# Side-chain swaps in a nanobody against DNA polymerase III subunit delta

The target is the delta subunit of DNA polymerase III from Candidatus Gottesmanbacteria, or possibly one domain of it. The nanobody's site is a mostly helical surface that includes a short loop.

Target sequence: MIKTNITFIHGNDVAGSRKLLSDEKEKFPDHEIISLDGVNISISDLINAGDSISLFAPEKLIIVENFFKNKITKEKEELIKYLNSRMHKYLIIFWDNKEIDKKSLTRNFPNAKIICSSYPPLLFKFLDSIGCINSNLLISMFHDLIREKSTEVIFAMIVRQWRLLLIASDLGKPGLSKMAPWQIHKILKQARNFTFKKLFISYRQLLSIDIKIKNGQSPYSLEQLLDIFLLSL

Starting nanobody: QVQLVESGGGLVQAGGSLRLSCTASGRNLDFEREAWFRQAPGKEREFLATVIWENGKTYYMDSVKGRFTISRDKGKNTVYLQMDSLKPEDTAVYYCTAQKELFSTDYYWGQGTQVTVSS

Predicted structure:
Amino acid sequence: MIKTNITFIHGNDVAGSRKLLSDEKEKFPDHEIISLDGVNISISDLINAGDSISLFAPEKLIIVENFFKNKITKEKEELIKYLNSRMHKYLIIFWDNKEIDKKSLTRNFPNAKIICSSYPPLLFKFLDSIGCINSNLLISMFHDLIREKSTEVIFAMIVRQWRLLLIASDLGKPGLSKMAPWQIHKILKQARNFTFKKLFISYRQLLSIDIKIKNGQSPYSLEQLLDIFLLSL
Amino acid sequence: QVQLVESGGGLVQAGGSLRLSCTASGRNLDFEREAWFRQAPGKEREFLATVIWENGKTYYMDSVKGRFTISRDKGKNTVYLQMDSLKPEDTAVYYCTAQKELFSTDYYWGQGTQVTVSS
């Protein structure tokens, strides 16, 4: 049973916040799920979704995505006031793909359950440092990160970084066109510290680590395997 | 067929030192990585230290860092574990292991050598 009808999920760890959204949805298996684009949402959009009769389920769960993507318009302010005046009428989960200021969330949604999934800034410094600093310092940063995020999350981000480095080394800027220019510049510069052959071999090693962990029976933990991987660079 | 044989174990008083040896024999002794583990009675096997052949770099777990040193002699196909400032909690069977590829599933293991540290 939920104590509040409004939940707000946000943060720059989009995979983590999507997982949290999925976990929250699973709490309502007998609800009809109605997803709304929150970018330009109106009061009438909410009322039409929430007040319509469901033929498929006794209750509704409304998902509003990216409500804070743009500036809060007068129409969004009115929607906020409407929801706050009728706190128990709708079961709503807001999800934003970025981290929203906590004071802003608390001011706009004082009774909402707020859940944040964000990467620590050290994670990006660590990922950017691969190939650029000595192994001992890189391993030290890795151990600092484990105190803030699970080893599995950090492993996934290392794999993602390696895919970007491979694309940069093989295809260059055209392979990275979906990224912001400052991100492309950083990846291209970092990729120059490796040959394509070294990147490819290292990527296969990351896949071998993944297989070992999923199959069990390794005499090493994931943390220890990653220590050895970083040491081998 | 690769064989690893540990030697150099024994009884030593706390604060003392021992040097363990792990000698490889057989064909195709081109290992990419070698490591030392230990297992105390009733405990799980514990990773201690590793050396990577390609770059010669070593890594130590915190429990032994500063006290233990892993080294190698390529000419003798031997890896050493120098153990200084030994404590009773270091009492265990010590194993060496080798891998032909850094992250292969195939591990070559020695038979182990007993180290006993008395107070």
């Amino acid at each position: 049973m939920i104590k509040t009808n409004i939940t707000f999920i946000h943060g720059n760890d989009v995979a983590g916040s999507r997982k949290l959204l999925s976990d929250e949805k699973e709490k309502f298996p007998d609800h009809e799920i109605i997803s709304l684009d929150g970018v330009n949402i109106s009061i009438s959009d909410l009322i039409n979704a929430g007040d319509s009769i469901s033929l498929f389920a006794p209750e509704k769960l409304i998902i509003v995505e990216n409500f804070f993507k743009n500036k809060i318009t007068k129409e969004k302010e009115e929607l906020i006031k409407y929801l706050n005046s009728r706190m128990h009428k709708y079961l709503i989960i807001f999800w934003d793909n970025k981290e929203i200021d906590k004071k802003s969330l608390t001011r706009n949604f004082p009774n909402a359950k707020i859940i944040c999934s964000s990467y620590p800034p050290l994670l990006f410094k660590f990922l950017d440092s691969i190939g650029c600093i000595n192994s001992n310092l890189l391993i030290s940063m890795f151990h600092d990160l484990i105190r803030e995020k699970s080893t599995e999350v950090i492993f996934a981000m290392i794999v993602r970084q390696w895919r970007l480095l491979l694309i940069a080394s093989d295809l260059g800027k055209p392979g990275l066109s979906k990224m912001a220019p400052w991100q492309i510049h950083k990846i291209l510069k970092q990729a120059r510290n490796f040959t394509f052959k070294k990147l490819f071999i290292s990527y296969r090693q990351l896949l071998s680590i993944d297989i070992k962990i999923k199959n069990g029976q390794s005499p090493y933990s994931l943390e220890q395997l990653l220590d050895i991987f970083l040491l081998s660079l | 067929q690769v064989q690893l044989v540990e030697s150099g174990g024994g009884l030593v008083q706390a604060g003392g030192s021992l040097r363990l040896s792990c000698t490889a024999s057989g064909r195709n002794l081109d290992f990419e990585r070698e490591a030392w583990f230990r297992q105390a009675p009733g405990k799980e096997r514990e990773f201690l230290a590793t050396v990577i052949w390609e770059n010669g770099k070593t890594y130590y777990m915190d429990s032994v860092k500063g006290r233990f040193t892993i080294s190698r002699d390529k000419g003798k196909n031997t890896v050493y574990l120098q153990m200084d400032s030994l404590k009773p909690e270091d009492t265990a069977v010590y194993y060496c292991t080798a891998q032909k590829e850094l992250f292969s599933t195939d591990y070559y293991w020695g038979q182990g050598t007993q180290v006993t540290v008395s107070s």

All structures and outcomes here are computed rather than measured, so read each effect on binding as a prediction. Numbering runs sequentially along each chain, and residues numbered 135 or higher belong to the target. Each candidate is made from the template, the best design so far.

## Isoleucine 52 to asparagine

With this CDR2 swap, predicted binding is greatly diminished. Ile52 rests against the target's Leu231 and Ser232, whereas the asparagine candidate has no reliable pose. A polar amide probably makes a poor partner for the leucine.

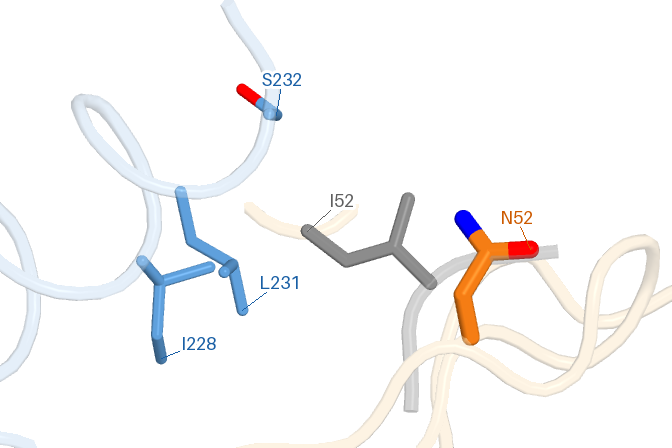
Isoleucine 52 to asparagine near Leu231 and Ser232, with the old side chain gray, the new one orange and target residues blue. In every panel, a dashed line is a polar contact in that particular model; the text follows the consensus of the predictions, so the two can differ.

## Tyrosine 59 to valine

Relative to the template, this CDR2 swap makes a poorer predicted binder. Tyr59 lies against target Ile139 and Asp227 and hydrogen-bonds to the aspartate. Valine touches Asp227 and Leu231, and the binder's Thr50 picks up Ile228. Valine may be too small to replace what the ring covers.

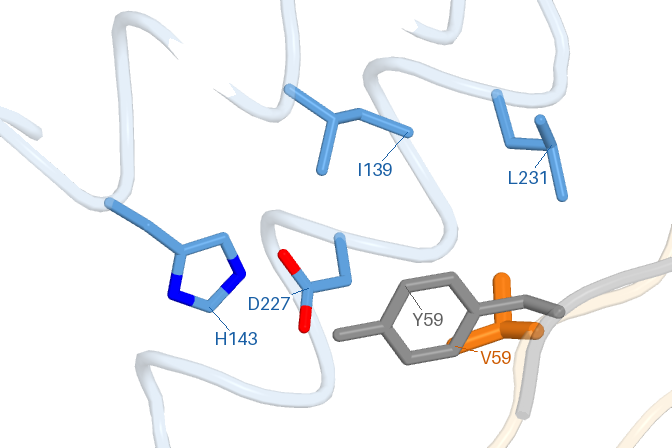
Tyrosine 59 to valine, with target Ile139, Asp227 and Leu231.

## Tyrosine 107 to glutamine

I read this CDR3 swap as a gain for predicted binding, and the candidate becomes the template. Tyr107 hydrogen-bonds to target Lys212 and leans on the loop residues Pro219 and Tyr220. Glutamine only grazes that loop, and the binder's Tyr59 loses Ile139. These losses do not explain the improvement.

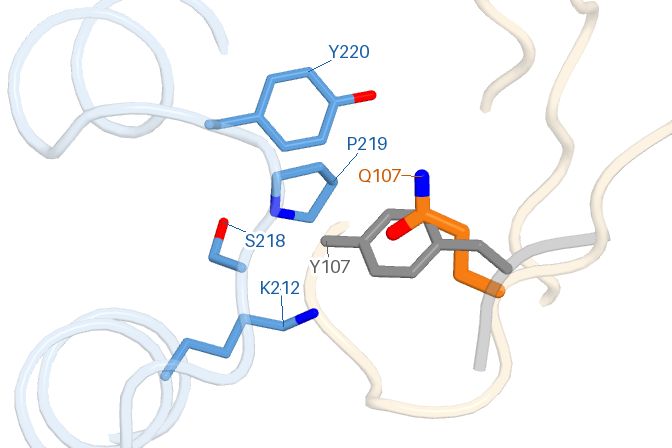
Tyrosine 107 to glutamine, with target Lys212, Pro219 and Tyr220.

## Isoleucine 52 to leucine

With leucine here, modelled binding is about preserved, and the template stays. Leucine covers target Leu231 and Ser232 as isoleucine does, although the binder's Asn55 loses its hydrogen bond to the Leu231 backbone. A hydrophobic side chain of the same size seems sufficient.

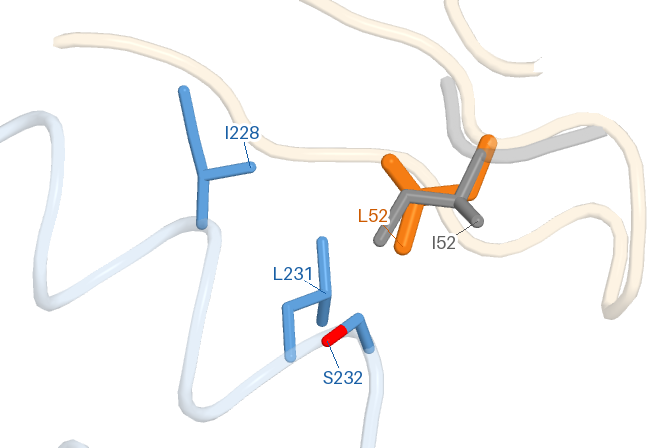
Isoleucine 52 to leucine, with target Ile228, Leu231 and Ser232.

## Threonine 58 to leucine, tyrosine 59 to asparagine and leucine 102 to asparagine

Against the template, these swaps make a far poorer predicted binder. In CDR2, Thr58 brushes target Leu231 and Tyr59 hydrogen-bonds to Asp227, while Leu102 in CDR3 skims Gln205 and Ser232. The candidate cannot be placed with confidence, and no single swap can take the blame.

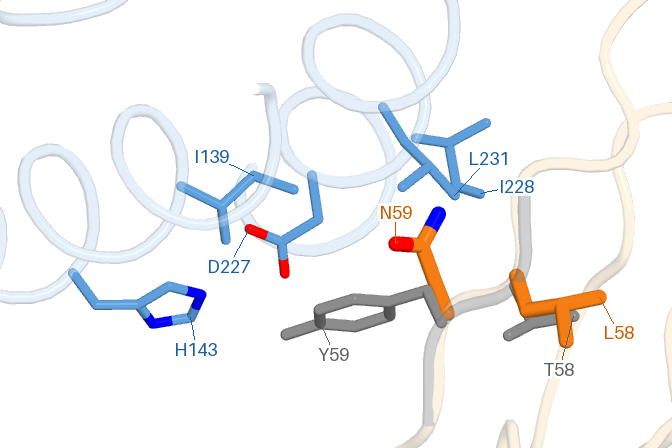
Threonine 58 to leucine and tyrosine 59 to asparagine, laid onto the earlier design's pose near target Asp227 and Leu231.

## Phenylalanine 103 to tryptophan

This CDR3 swap amounts to a large loss for predicted binding. Phe103 nestles among target Gln205, Ile209, Leu225, Ile228 and Phe229, and its backbone hydrogen-bonds to Lys212. No dependable pose emerges with tryptophan, whose larger ring probably overfills this mostly hydrophobic pocket.

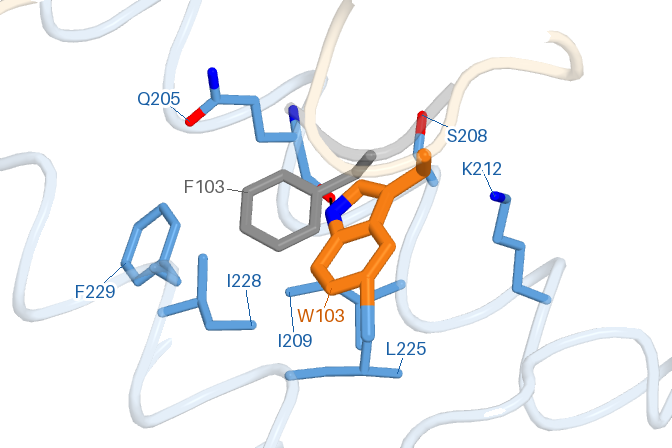
Phenylalanine 103 to tryptophan, with target Ile209, Leu225, Ile228 and Phe229.

## Leucine 102 to alanine

With this swap, computed binding is sharply diminished. Leu102 makes only glancing contact with target Gln205 and Ser232, yet the alanine candidate lacks a convincing pose. The contacts do not account for this, though leucine might support the CDR3 shape that presents Phe103.

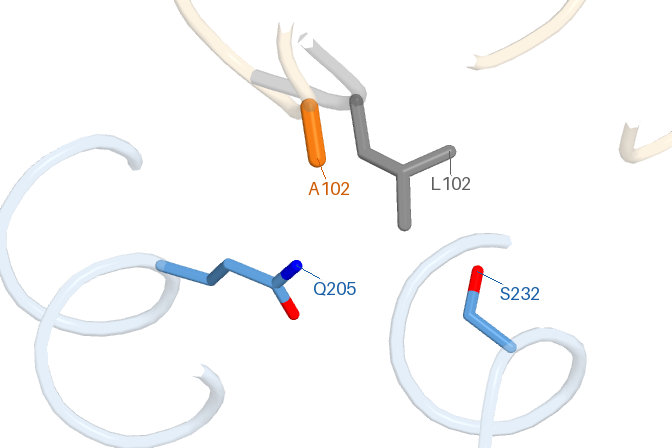
Leucine 102 to alanine, with target Gln205 and Ser232.

## Tyrosine 59 to lysine

Compared with the template, this candidate is predicted to be a roughly equivalent binder, and it is not kept. Lysine still lies against target Asp227 and replaces tyrosine's hydrogen bond with a salt bridge, apparently an even trade.

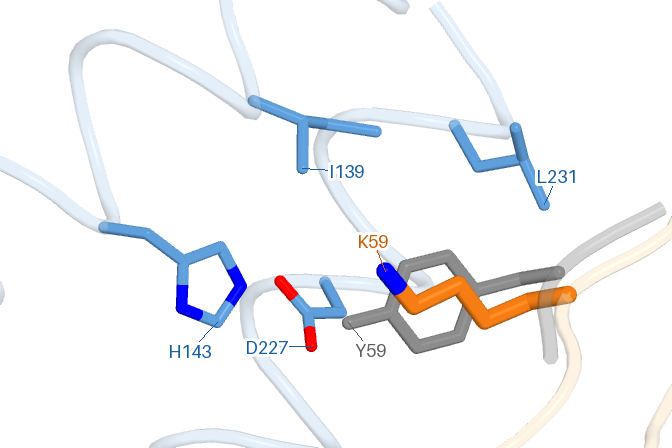
Tyrosine 59 to lysine, with target Ile139, His143 and Asp227.

## Arginine 33 to leucine

As I see it, this CDR1 swap is a gain for predicted binding, and it joins Gln107 in the template. Arg33 hydrogen-bonds to target Tyr220 and presses against both Tyr220 and Ile228. Leucine retains only the Ile228 contact. It may suit this hydrophobic spot by avoiding the cost of partly burying a charge.

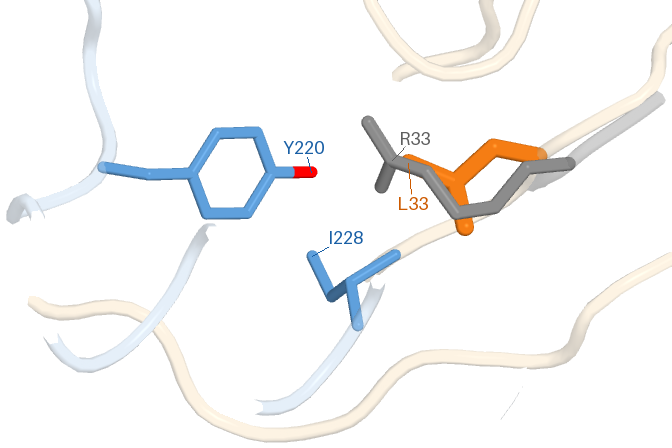
Arginine 33 to leucine, with target Tyr220 and Ile228.

## Tryptophan 53 to alanine, tyrosine 59 to lysine and threonine 105 to serine

With these swaps together, predicted binding is enhanced, and all three enter the template. Position 53 in CDR2 has no lasting target contact before or after. Lys59 forms a salt bridge with target Asp227 in place of tyrosine's hydrogen bond.

In CDR3, Thr105 hardly reaches target Lys212, but Ser105 makes a backbone hydrogen bond to it while neighbouring Ser104 loses its own. The binder's Leu33 also gains contact with Tyr220. Lysine alone was neutral on the previous template, so the benefit may come from the other swaps or from the combination.

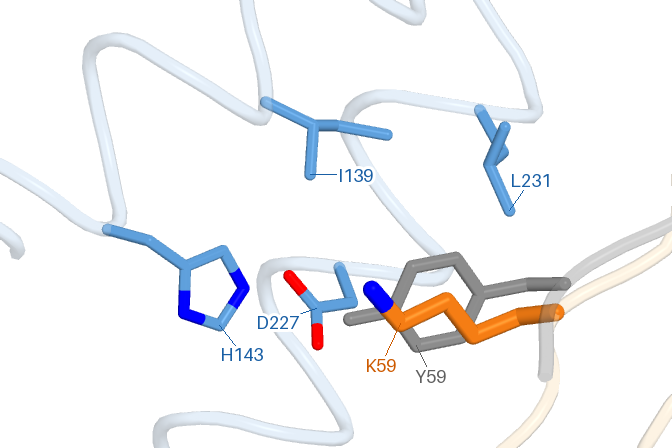
Tyrosine 59 to lysine, with target His143, Asp227 and Leu231.

## Lysine 57 to arginine

Relative to the template, this CDR2 swap yields a comparable predicted binder and is set aside. Both side chains lie along target Leu231. Lysine hydrogen-bonds to Ser135 and arginine to the Leu231 backbone, which suggests that the particular partner matters little.

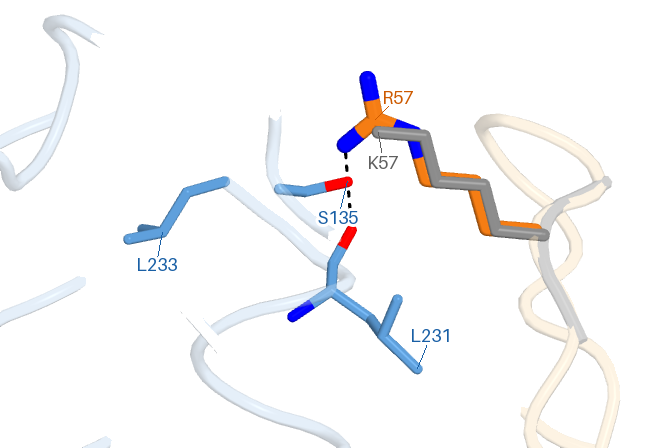
Lysine 57 to arginine, with target Ser135 and Leu231.

## Serine 104 to isoleucine

This CDR3 swap looks like a non-event for modelled binding, so the template keeps serine. Ser104 only skirts target Ser208 and Lys212, while isoleucine settles against Arg204 and Gln205 and makes a backbone hydrogen bond to Lys212. The binder's Phe103 adds backbone bonds to Ser208 and Lys212, but Leu33 loses its hold on Tyr220 and Ile228. The gains and losses may cancel.

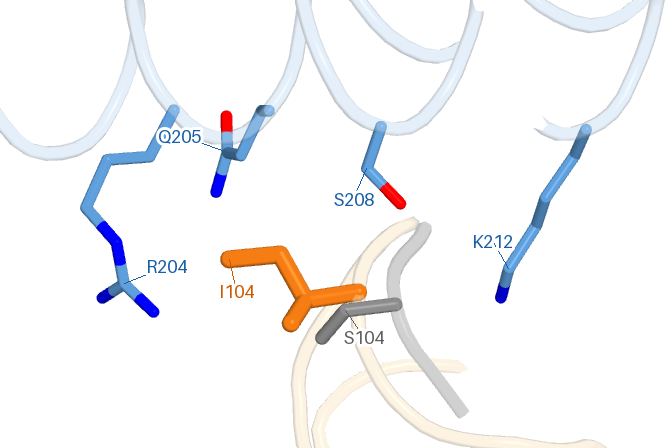
Serine 104 to isoleucine, with target Arg204, Gln205 and Lys212.

## Lysine 59 to isoleucine

With isoleucine here, expected binding is essentially preserved, and the template retains lysine. The salt bridge to target Asp227 gives way to packing against Asp227, Ile228 and Leu231. Broader nonpolar contact seems able to stand in for the charge pair.

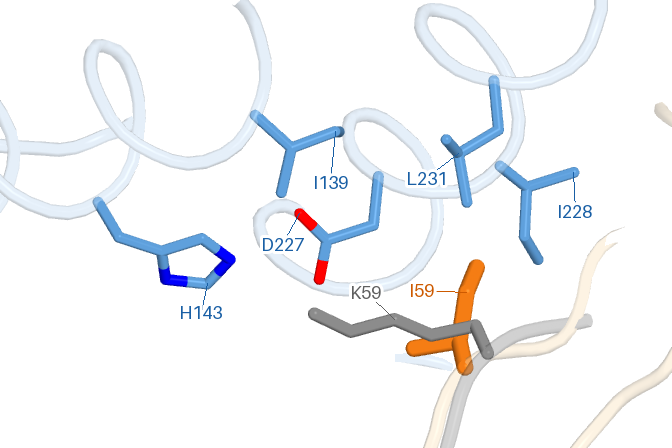
Lysine 59 to isoleucine, with target Asp227, Ile228 and Leu231.

## Lysine 57 to serine

Beside the template, this candidate is an about equal predicted binder and is not carried forward. Serine keeps the contact with target Leu231 but drops the hydrogen bond to Ser135. Neither that bond nor the positive charge appears essential.

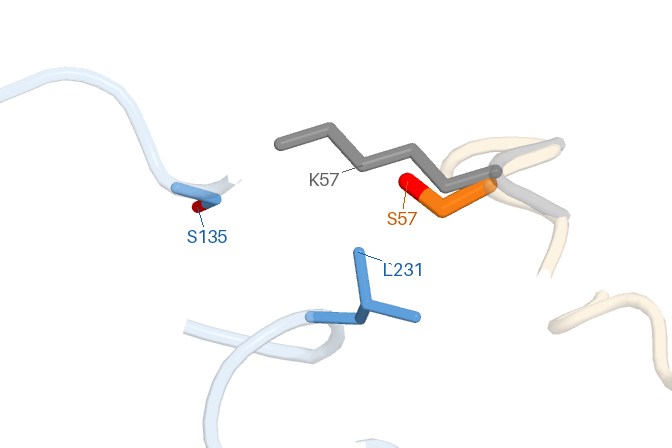
Lysine 57 to serine, with target Ser135 and Leu231.

## Leucine 33 to tryptophan

I take this swap as a heavy loss for predicted binding. Like leucine, tryptophan meets target Tyr220 and Ile228, and the binder's Gln107 gains a hydrogen bond to Tyr220. Elsewhere in the binder, however, Thr50 leaves Ile228, Lys59 loses its salt bridge to Asp227, and Ser105 loses its backbone bond to Lys212. The bulky ring may shift how the whole nanobody sits.

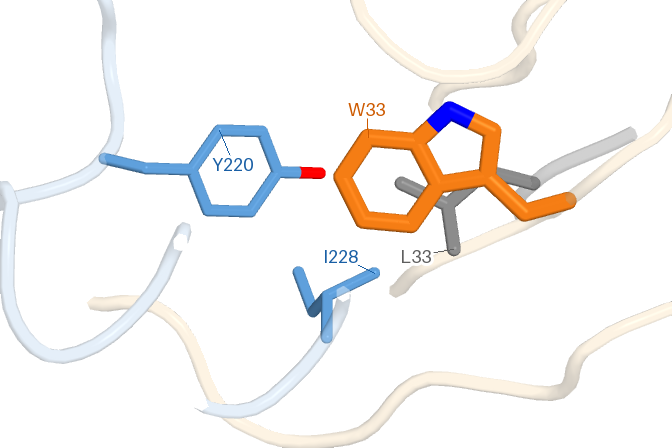
Leucine 33 to tryptophan, with target Tyr220 and Ile228.

## Isoleucine 52 to tryptophan

With this swap, modelled binding is greatly diminished. Isoleucine fits against target Leu231 and Ser232, but tryptophan leaves the pose uncertain. Taken with the asparagine and leucine candidates, this suggests that the position needs moderate size as well as hydrophobicity.

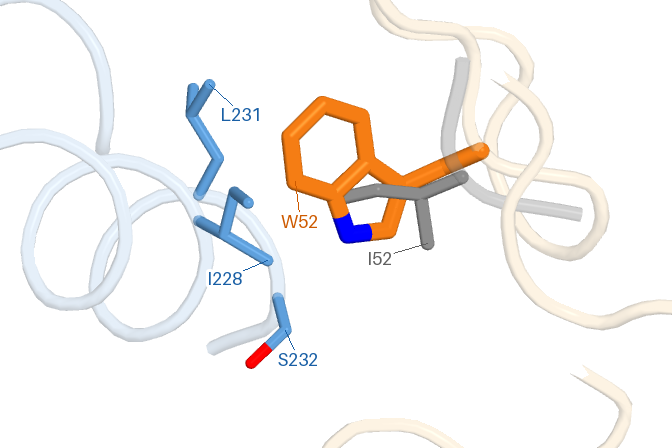
Isoleucine 52 to tryptophan, with target Ile228, Leu231 and Ser232.

## Isoleucine 52 to leucine, lysine 59 to tyrosine and glutamine 107 to aspartate

Relative to the template, these swaps make a similar predicted binder and are not adopted. Leu52 keeps the contacts with target Leu231 and Ser232. Tyr59 exchanges the Asp227 salt bridge for a hydrogen bond and reaches Ile139. Asp107 rests on Pro219, as Gln107 does in this template, and the binder's Phe103 gains a backbone bond to Lys212. Each new residue seems to fill much the same role as the old.

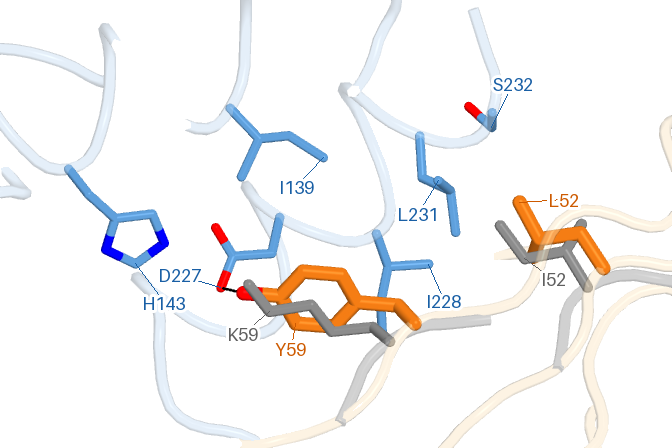
Isoleucine 52 to leucine and lysine 59 to tyrosine, with target Ile139, Asp227, Leu231 and Ser232.

## The resulting design

The best design carries arginine 33 to leucine, tryptophan 53 to alanine, tyrosine 59 to lysine, threonine 105 to serine and tyrosine 107 to glutamine. It is predicted to bind far better than the starting nanobody, and its interface is modelled with confidence.

Final sequence: QVQLVESGGGLVQAGGSLRLSCTASGRNLDFELEAWFRQAPGKEREFLATVIAENGKTKYMDSVKGRFTISRDKGKNTVYLQMDSLKPEDTAVYYCTAQKELFSSDQYWGQGTQVTVSS

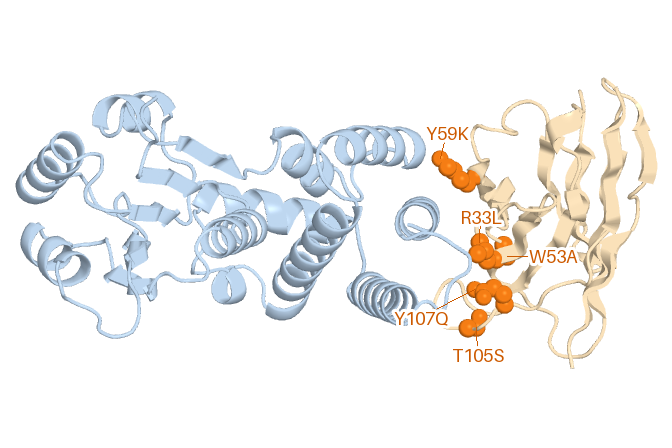
The final complex, with the target pale blue, the binder pale orange and side chains that differ from the start as orange spheres.

## What this target wants from a binder

The predictions favor closely fitted hydrophobic side chains around the target helix bearing Ile228 and Leu231. On the binder, that means phenylalanine at 103, isoleucine or leucine at 52, and leucine at 33. They also favor keeping Leu102, despite its slight contact. Framework residues Phe37, Phe47 and Trp109 cover the target's Pro219 and Tyr220, though no swap tests them.

Other binder positions allow more choice. Position 59, facing target Asp227, accepts lysine, tyrosine or isoleucine, and position 57 accepts lysine, arginine or serine. Serine and isoleucine fare alike at 104, and glutamine is preferred to tyrosine at 107.

The predictions argue against tryptophan at 33, 52 or 103, asparagine at 52, valine at 59 and alanine at 102. On this surface they reward a side chain that fits over one that merely adds bulk or hydrogen bonds.